# Side-chain substitutions in a minibinder against a Legionella DUF2845 protein

The site on this Legionella DUF2845 domain-containing protein posed a mixed chemical problem: its exposed hydrophobic side chains lay among lysines, arginines and glutamates. A binder had to cover the nonpolar surface while leaving the charged groups a partner or access to water.

Target sequence: MKRLMMLAGLLMALSPMAVQAMRCQQSLVYEGDTKFAVLKKCGEPLAKEIREDRQLLLDAWGNPVGESIRQIEVWTYQNSPNEFVYELTFENGRVKSIDASRH

Starting minibinder sequence: SVDELVKAQHRLDQQVIAAKGDSAKYKKYLVEAEDQIVAVKDAIEKVEKALEEAEHSDHAKIIDLEDRLKTLEDLLFNLQFMRIWIKEKLAAQ

Modelled complex:
């Protein structure tokens, strides 16, 4: 009886996925936001960089079957020199990742 | 082609951001954004038809077409937000 109750308790843990966000004034920027949504929430970034990225297209078994070349754009935000530096990576105009670092 | 649409959207995107409240530029870019939305929707339709007609065993073709479709759907989403953003800037003068 007690062993069944312990096993049932262990199976009931649901972990929400962590959501990466950047706070701007009264708004949050999430993955999937467009460049224009970010501009509306946060205004102009400190820096913008554009680069190409090459990705292998893989089948379900991990075999390469082609190649995708994508436009990657990185925007940098920082509120003050002593706060986190945020780098937003855009893929095809939408936030793919949000990276925070301290300097 | 999808590559040409990506380049065109990226260029317009940069131009809209650089316009910085110039109403004449915003009106011009709104027309271009609407034209690109039509072109991207047409391209989506063509890729969806090609996916429907593709041999199920042609995995490389299907994977390529699905990658193109995802790219086009991202372009459409960004262009629709660009259109809204431009209209809001024009309304604010």
């Amino acid at each position: 009886m007690k062993r069944l109750m312990m096993l049932a308790g262990l199976l009931m843990a649901l972990s929400p996925m962590a959501v990466q966000a950047m706070r701007c004034q009264q708004s949050l920027v999430y993955e999937g936001d467009t460049k224009f949504a970010v501009l509306k929430k946060c205004g102009e970034p400190l820096a913008k960089e554009i680069r190409e990225d090459r990705q292998l297209l893989l089948d379900a078994w991990g075999n390469p079957v082609g190649e995708s070349i994508r436009q990657i754009e990185v925007w940098t935000y920082q509120n003050s020199p002593n706060e986190f530096v945020y780098e937003l990576t855009f893929e095809n105009g939408r936030v793919k990742s949000i990276d925070a670092s301290r300097h | 082609s999808v590559d040409e649409l990506v380049k065109a959207q990226h260029r317009l995107d940069q131009q809209v951001i650089a316009a910085k409240g110039d109403s004449a530029k915003y009106k011009k870019y709104l027309v271009e954004a609407e034209d690109q939305i039509v072109a991207v929707k047409d391209a989506i339709e063509k890729v969806e038809k090609a996916l429907e007609e593709a041999e199920h065993s042609d995995h490389a073709k299907i994977i390529d077409l699905e990658d193109r479709l995802k790219t086009l759907e991202d372009l459409l989403f960004n262009l629709q937000f660009m259109r809204i953003w431009i209209k809001e800037k024009l309304a604010a003068q």

Nothing was tested at the bench; all structures and effects on binding were computed. The 93-residue binder met the target through helices 1 and 3, with its Val16, Ile17, Met82 and Trp85 gathered around target Phe36.

## 1. D74I + N78V

D74I + N78V appeared to impair predicted binding severely. In the starting design, binder Asp74 formed a salt bridge with target Arg94, and binder Asn78 lay against target Gly93. The variant could not be placed reliably. Losing the charge pair or adding β-branched residues to helix 3 may have been responsible.

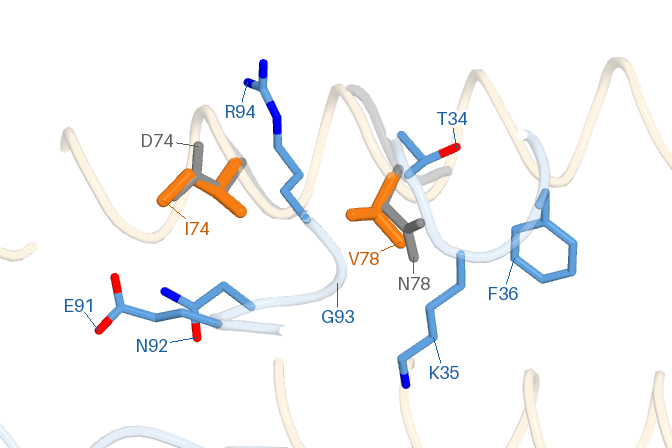
D74I + N78V laid onto the earlier design's pose, with old side chains gray, new ones orange, and target residues, including Gly93 and Arg94, blue. Throughout, dashed lines are the polar contacts of just the one model drawn; a bond that most other predictions lack is treated as absent in the text.

## 2. D13E + V16A

Modelled binding after D13E + V16A fell far below that of the starting design. Both original residues had touched target Phe36, and binder Asp13 had paired with target Lys35. A longer acid and a smaller hydrophobe may have fitted this patch poorly, though no dependable structure emerged.

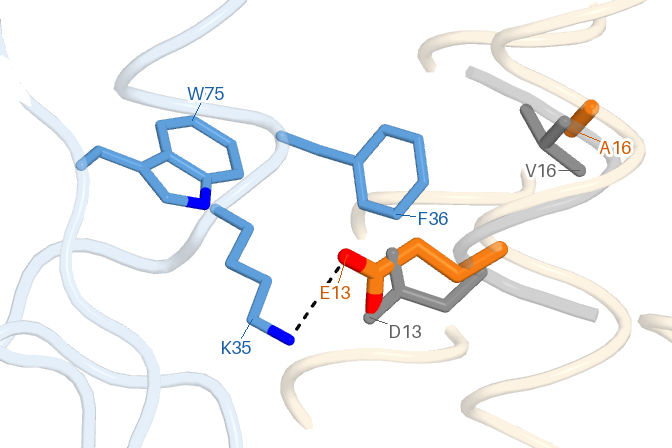
D13E + V16A beside target Lys35, Phe36 and Trp75.

## 3. D67W + M82F

With D67W + M82F in place, the binder was predicted to underperform the starting design badly. Binder Asp67 had hydrogen-bonded to target Ser68 and paired with target Arg70, while binder Met82 had met target Phe36. The new binding mode was uncertain; lost charge and added aromatic bulk were both plausible causes.

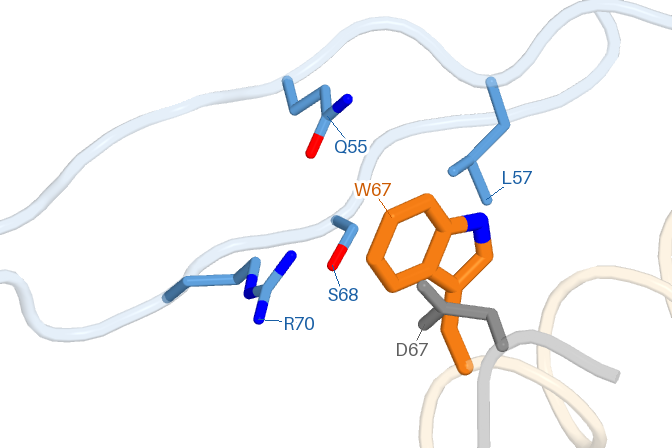
D67W beside target Leu57, Ser68 and Arg70.

## 4. Q14K

Q14K appeared to have little effect on predicted binding and was not kept. Binder Gln14 had only grazed target Ile50, and the lysine found no lasting partner. Binder Ile17 lost contact with target Trp75 at no evident cost.

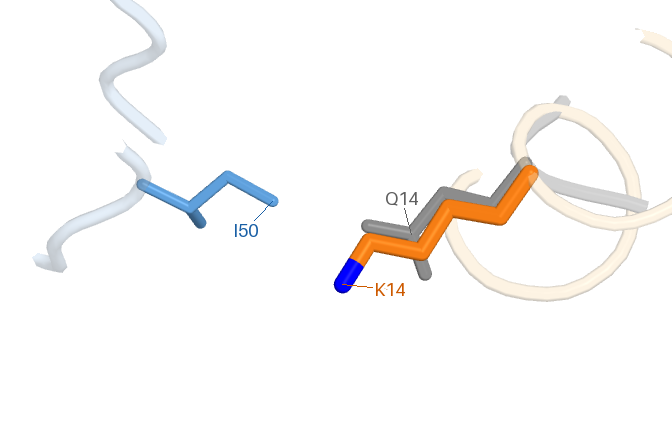
Q14K near target Ile50.

## 5. Q9N + D13S

Per the model, binding after Q9N + D13S dropped steeply from the starting level. Binder Gln9 had no regular partner, whereas serine at position 13 could not keep the salt bridge to target Lys35. That loss may have contributed, but the substitutions were not separated and the complex was unreliably modelled.

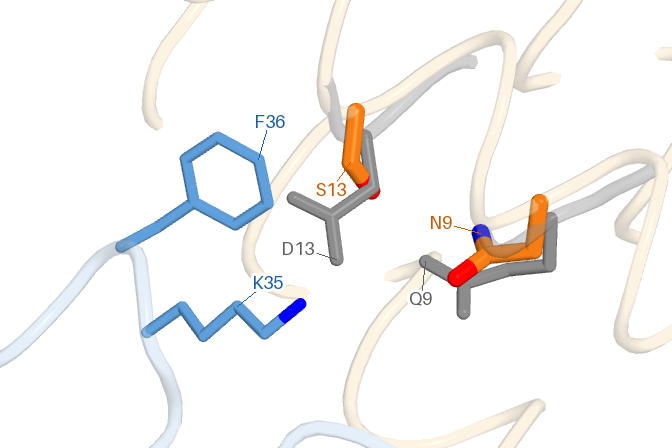
Q9N + D13S laid onto the earlier design's pose, with target Lys35 and Phe36.

## 6. I17L + F81L

With I17L + F81L, the binder was predicted to fall far short of the starting design. Binder Ile17 had nestled against target Phe36, Leu39 and Trp75, and binder Phe81 against target Thr34 and Ala37. No convincing arrangement was found, suggesting that preserving hydrophobicity without shape was insufficient.

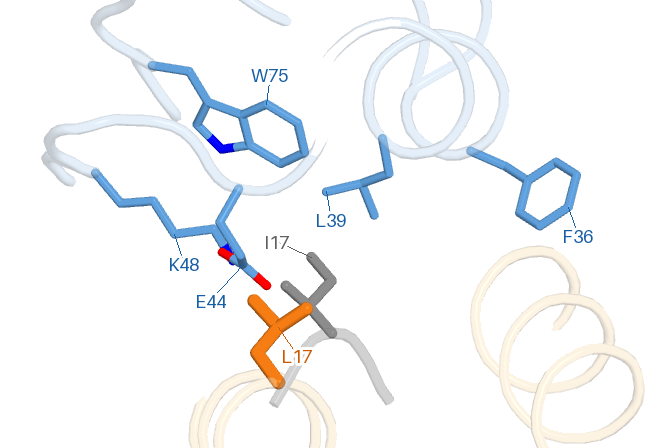
I17L beside target Phe36, Leu39 and Trp75.

## 7. F81D

F81D appeared to improve predicted binding greatly, giving the best design so far. The phenyl ring had merely rested on target Thr34 and Ala37, whereas aspartate hydrogen-bonded to that threonine. Binder Trp85 also gained contact with target Lys40. A small hydrogen-bond acceptor probably suited the threonine hydroxyl better than a nonpolar ring did.

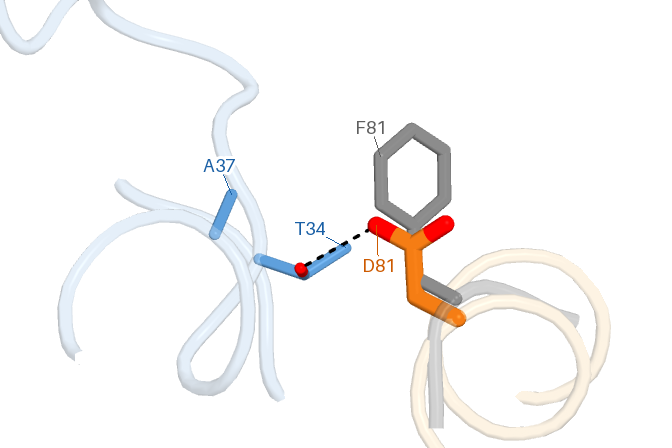
F81D beside target Thr34 and Ala37.

## 8. A60M + D81H

Computed binding after A60M + D81H moved downward relative to the F81D design. Binder position 60 still touched target Val65. Histidine stayed against target Thr34 but lacked the hydrogen bond, a likely cost that new contacts by binder Asn78 and Trp85 did not offset.

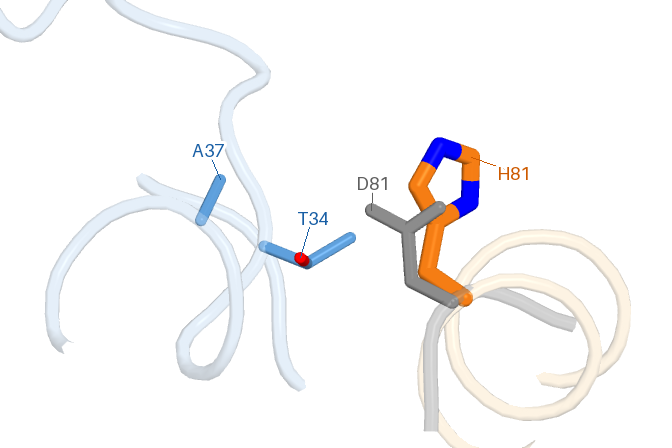
D81H beside target Thr34 and Ala37.

## 9. A60I + M82S

With A60I + M82S in place, the binder was predicted to trail the best design so far by a wide margin. The two positions still touched target Val65 and Phe36, respectively, but binder Asp74 lost its salt bridge to target Arg94 and hydrogen-bonded to target Asn92 instead. That shift, or serine's poorer coverage of the aromatic ring, may have mattered.

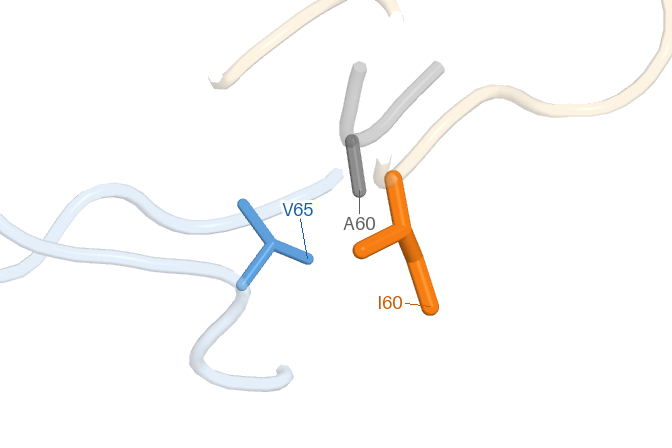
A60I beside target Val65.

## 10. D67E + E88Y

D67E + E88Y appeared to weaken modelled binding sharply. Binder Glu67 kept the hydrogen bond to target Ser68 but, despite its unchanged charge, no longer paired with target Arg70. Tyrosine gave up the salt bridge to target Lys40, and binder Lys20 parted from target Glu44. Together, these lost charge pairs offered a plausible explanation.

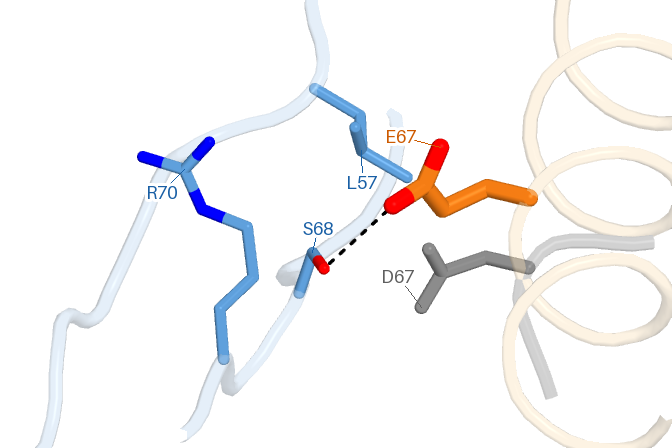
D67E beside target Leu57, Ser68 and Arg70.

## 11. D67Y + E88A

Per the model, binding after D67Y + E88A sank far below that of the best design so far. Tyrosine hydrogen-bonded to target Gln55 and Ser68, yet the salt bridges to target Arg70, Lys40 and Glu44 again disappeared. Neutral hydrogen bonds seemed an inadequate replacement.

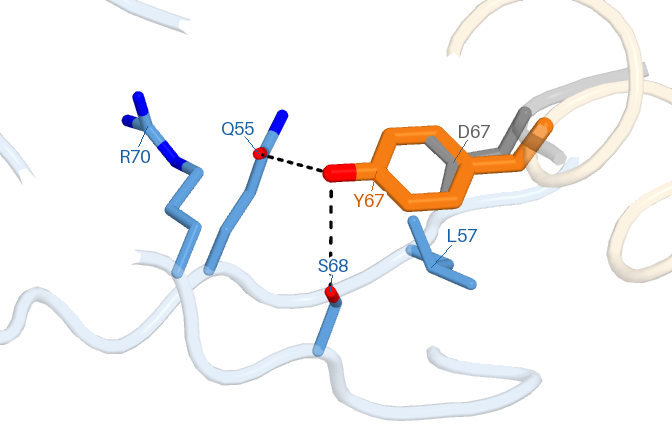
D67Y beside target Gln55, Ser68 and Arg70.

## 12. V16Y + N78E

Carrying V16Y + N78E, the binder was expected to bind much more weakly than the F81D design. Binder Val16 had leaned on target Phe36, and binder Asn78 had lightly brushed the same region. Larger side chains may have crowded it, although the variant's placement was too uncertain to tell.

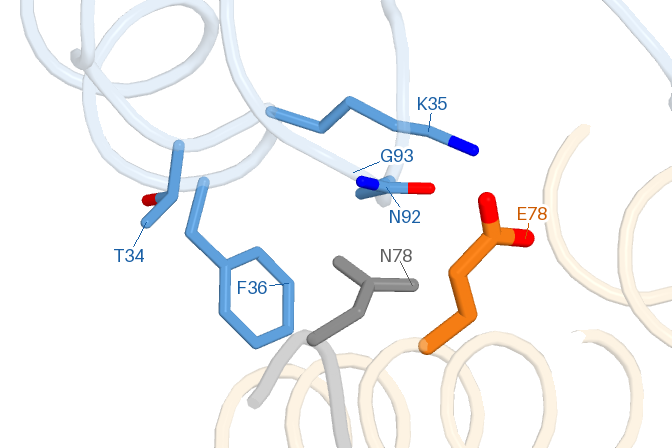
N78E beside target Thr34, Lys35, Phe36 and Gly93.

## 13. D64V + F77A

D64V + F77A appeared to improve predicted binding, and both joined F81D in the best design so far. Valine made a nonpolar contact with target Val65, while alanine left target Thr34 but still touched target Arg94. Binder Asn78 gained a hydrogen bond to the backbone of target Lys35, and binder Gln14 one to target Glu73. Removing the ring may have let helix 3 settle, but neither substitution was tested alone.

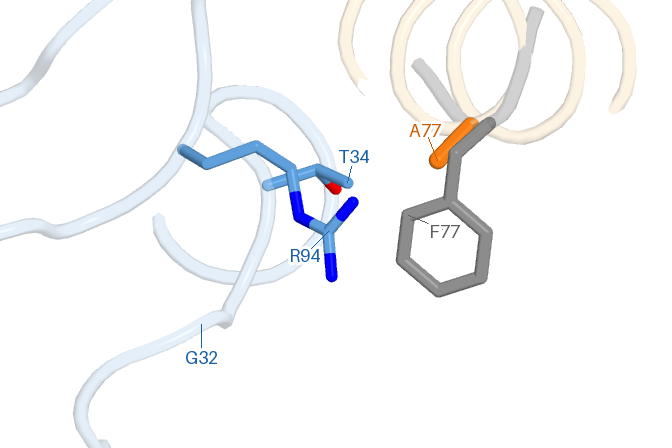
F77A beside target Gly32, Thr34 and Arg94.

## 14. D13S + D74S

Modelled binding after D13S + D74S moved neither clearly up nor down, and the pair was not retained. Binder Ser13 hydrogen-bonded to target Lys35, and binder Ser74 stayed against target Arg94. The former salt bridges thus seemed dispensable in this background, which cautioned against blaming D13S alone for design 5.

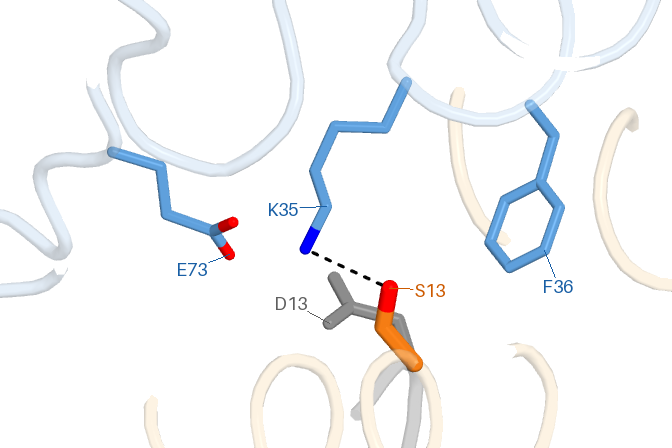
D13S beside target Lys35, Phe36 and Glu73.

## 15. D3K + R68M

With D3K + R68M in place, the binder was predicted roughly to match the best design so far, which stood unchanged. Binder position 3 touched target Ile69 with either charge, and position 68 gave up only glancing contacts. Both seemed peripheral.

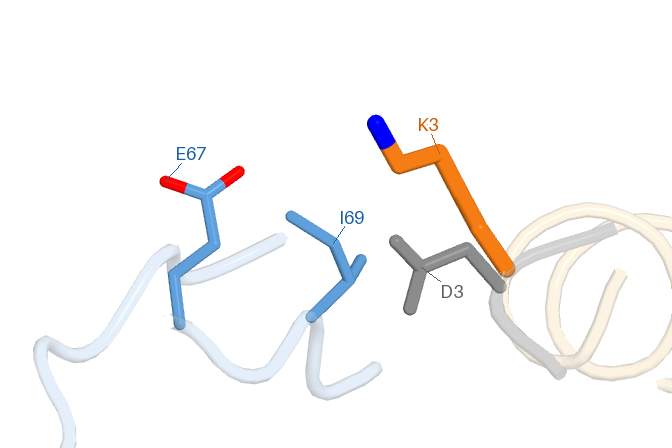
D3K near target Glu67 and Ile69.

## 16. D81Y

D81Y appeared to impair computed binding. Tyrosine covered target Thr34 and Ala37, as phenylalanine had, but lost aspartate's hydrogen bond, and binder Asn78 slipped off target Phe36. This single substitution supported the inference that a compact acceptor suited the position better than a ring.

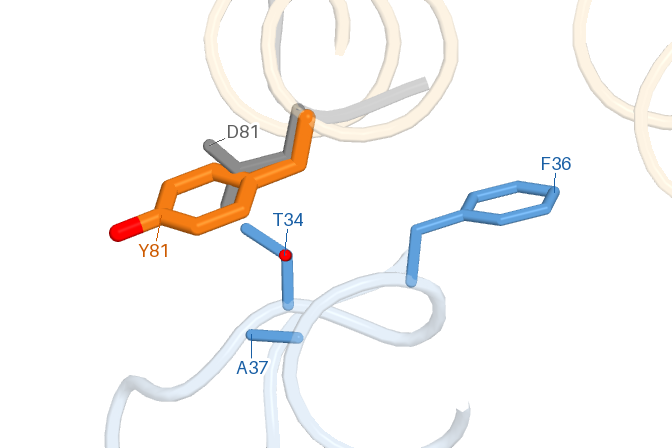
D81Y beside target Thr34, Phe36 and Ala37.

## 17. Y29L + E73K

Per the model, binding after Y29L + E73K stayed about level, and neither substitution was carried forward. Binder position 29, in helix 2, had no persistent target contact. Binder position 73 only skimmed target Arg94 before and after, which probably explained why charge reversal was tolerated.

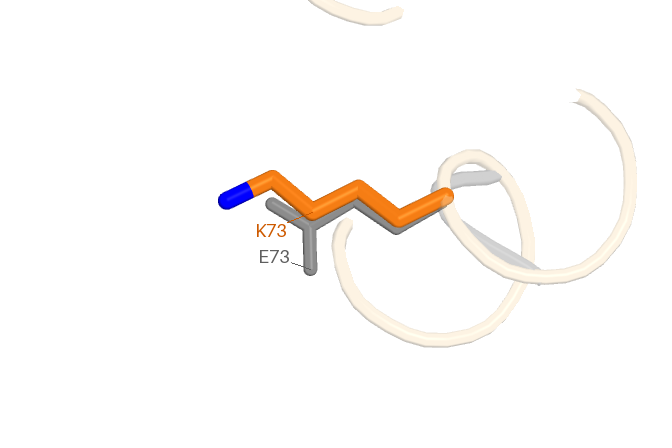
E73K on the binder, with no target residue close enough to be drawn.

## 18. N78L + M82L

With N78L + M82L, the binder was predicted to underperform the best design so far. Both leucines touched target Phe36, but binder Val16 lost contact with it. Leucine's side chain also could not reproduce asparagine's hydrogen bond to the backbone of target Lys35, a possible reason for the decline.

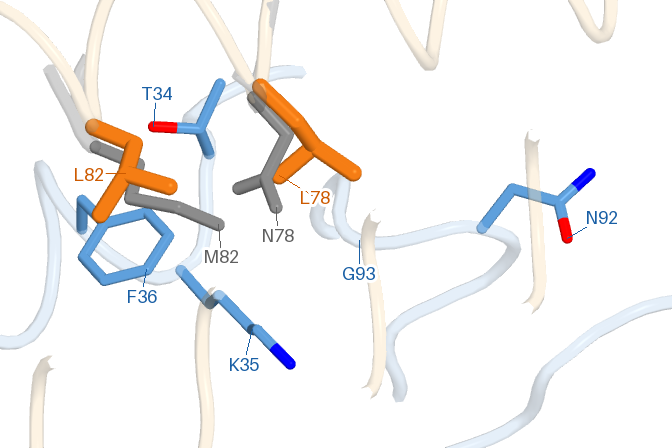
N78L + M82L beside target Thr34, Lys35, Phe36 and Gly93.

## 19. K7R + L75I

K7R + L75I appeared to strengthen predicted binding, and both were kept. Where binder Lys7 had hardly reached the target, arginine formed a salt bridge with target Glu52 and lay against target Ile69, despite the like charge of target Arg54 nearby. Binder His10 gained a hydrogen bond to target Gln71. Binder position 75 remained marginal to target Asn92, so the visible gains lay in helix 1, although the two substitutions' contributions were not separated.

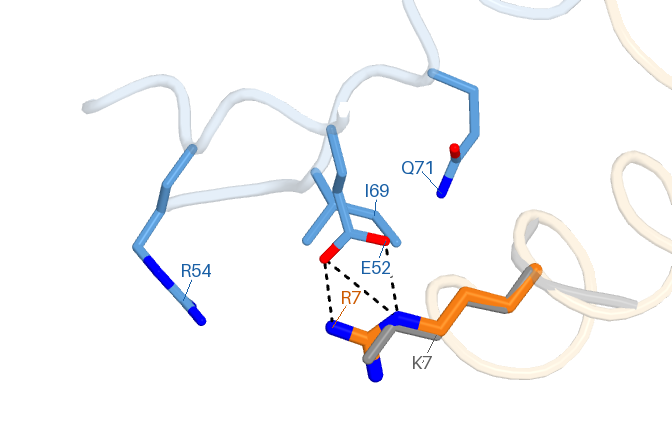
K7R beside target Glu52, Arg54, Ile69 and Gln71.

## The final design and the target's preferences

The best design overall carried K7R + D64V + L75I + F77A + F81D. It was predicted to bind far better than the start, through a confidently modelled interface.

Final sequence: SVDELVRAQHRLDQQVIAAKGDSAKYKKYLVEAEDQIVAVKDAIEKVEKALEEAEHSDHAKIIVLEDRLKTLEDILANLQDMRIWIKEKLAAQ

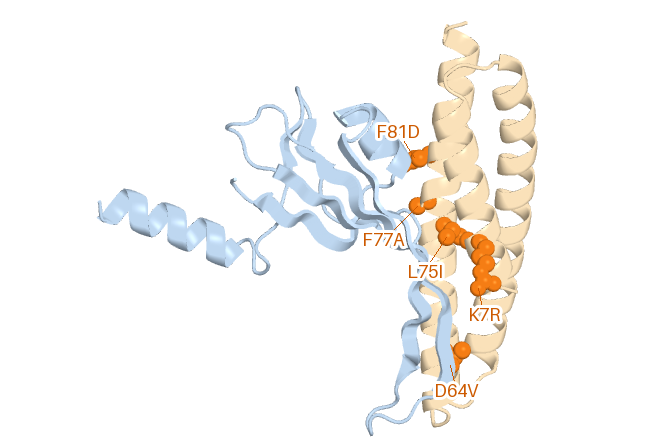
The final complex, with the target pale blue, the binder pale orange and side chains that differ from the start as orange spheres.

The predictions favored a hydrophobic cluster of binder Val16, Ile17, Met82 and Trp85 around target Phe36, bordered by short polar side chains: binder Asp81 for target Thr34, the best-isolated preference, and binder Asn78 for the backbone of target Lys35. Farther out, they favored complementary charges, with binder Arg7, Lys20, Asp67 and Glu88 facing target Glu52, Glu44, Arg70 and Lys40, respectively. Small nonpolar residues at binder positions 64 and 77 were favored as a pair. Binder Asp13 and Asp74 also formed salt bridges, though serines served about as well in an improved background.

The predictions disfavored rings at binder position 81. They also disfavored reshaping the hydrophobic cluster, replacing binder Asn78, or changing binder Asp67 and Glu88 together, although these cautions rested on paired substitutions and could not be assigned to single residues.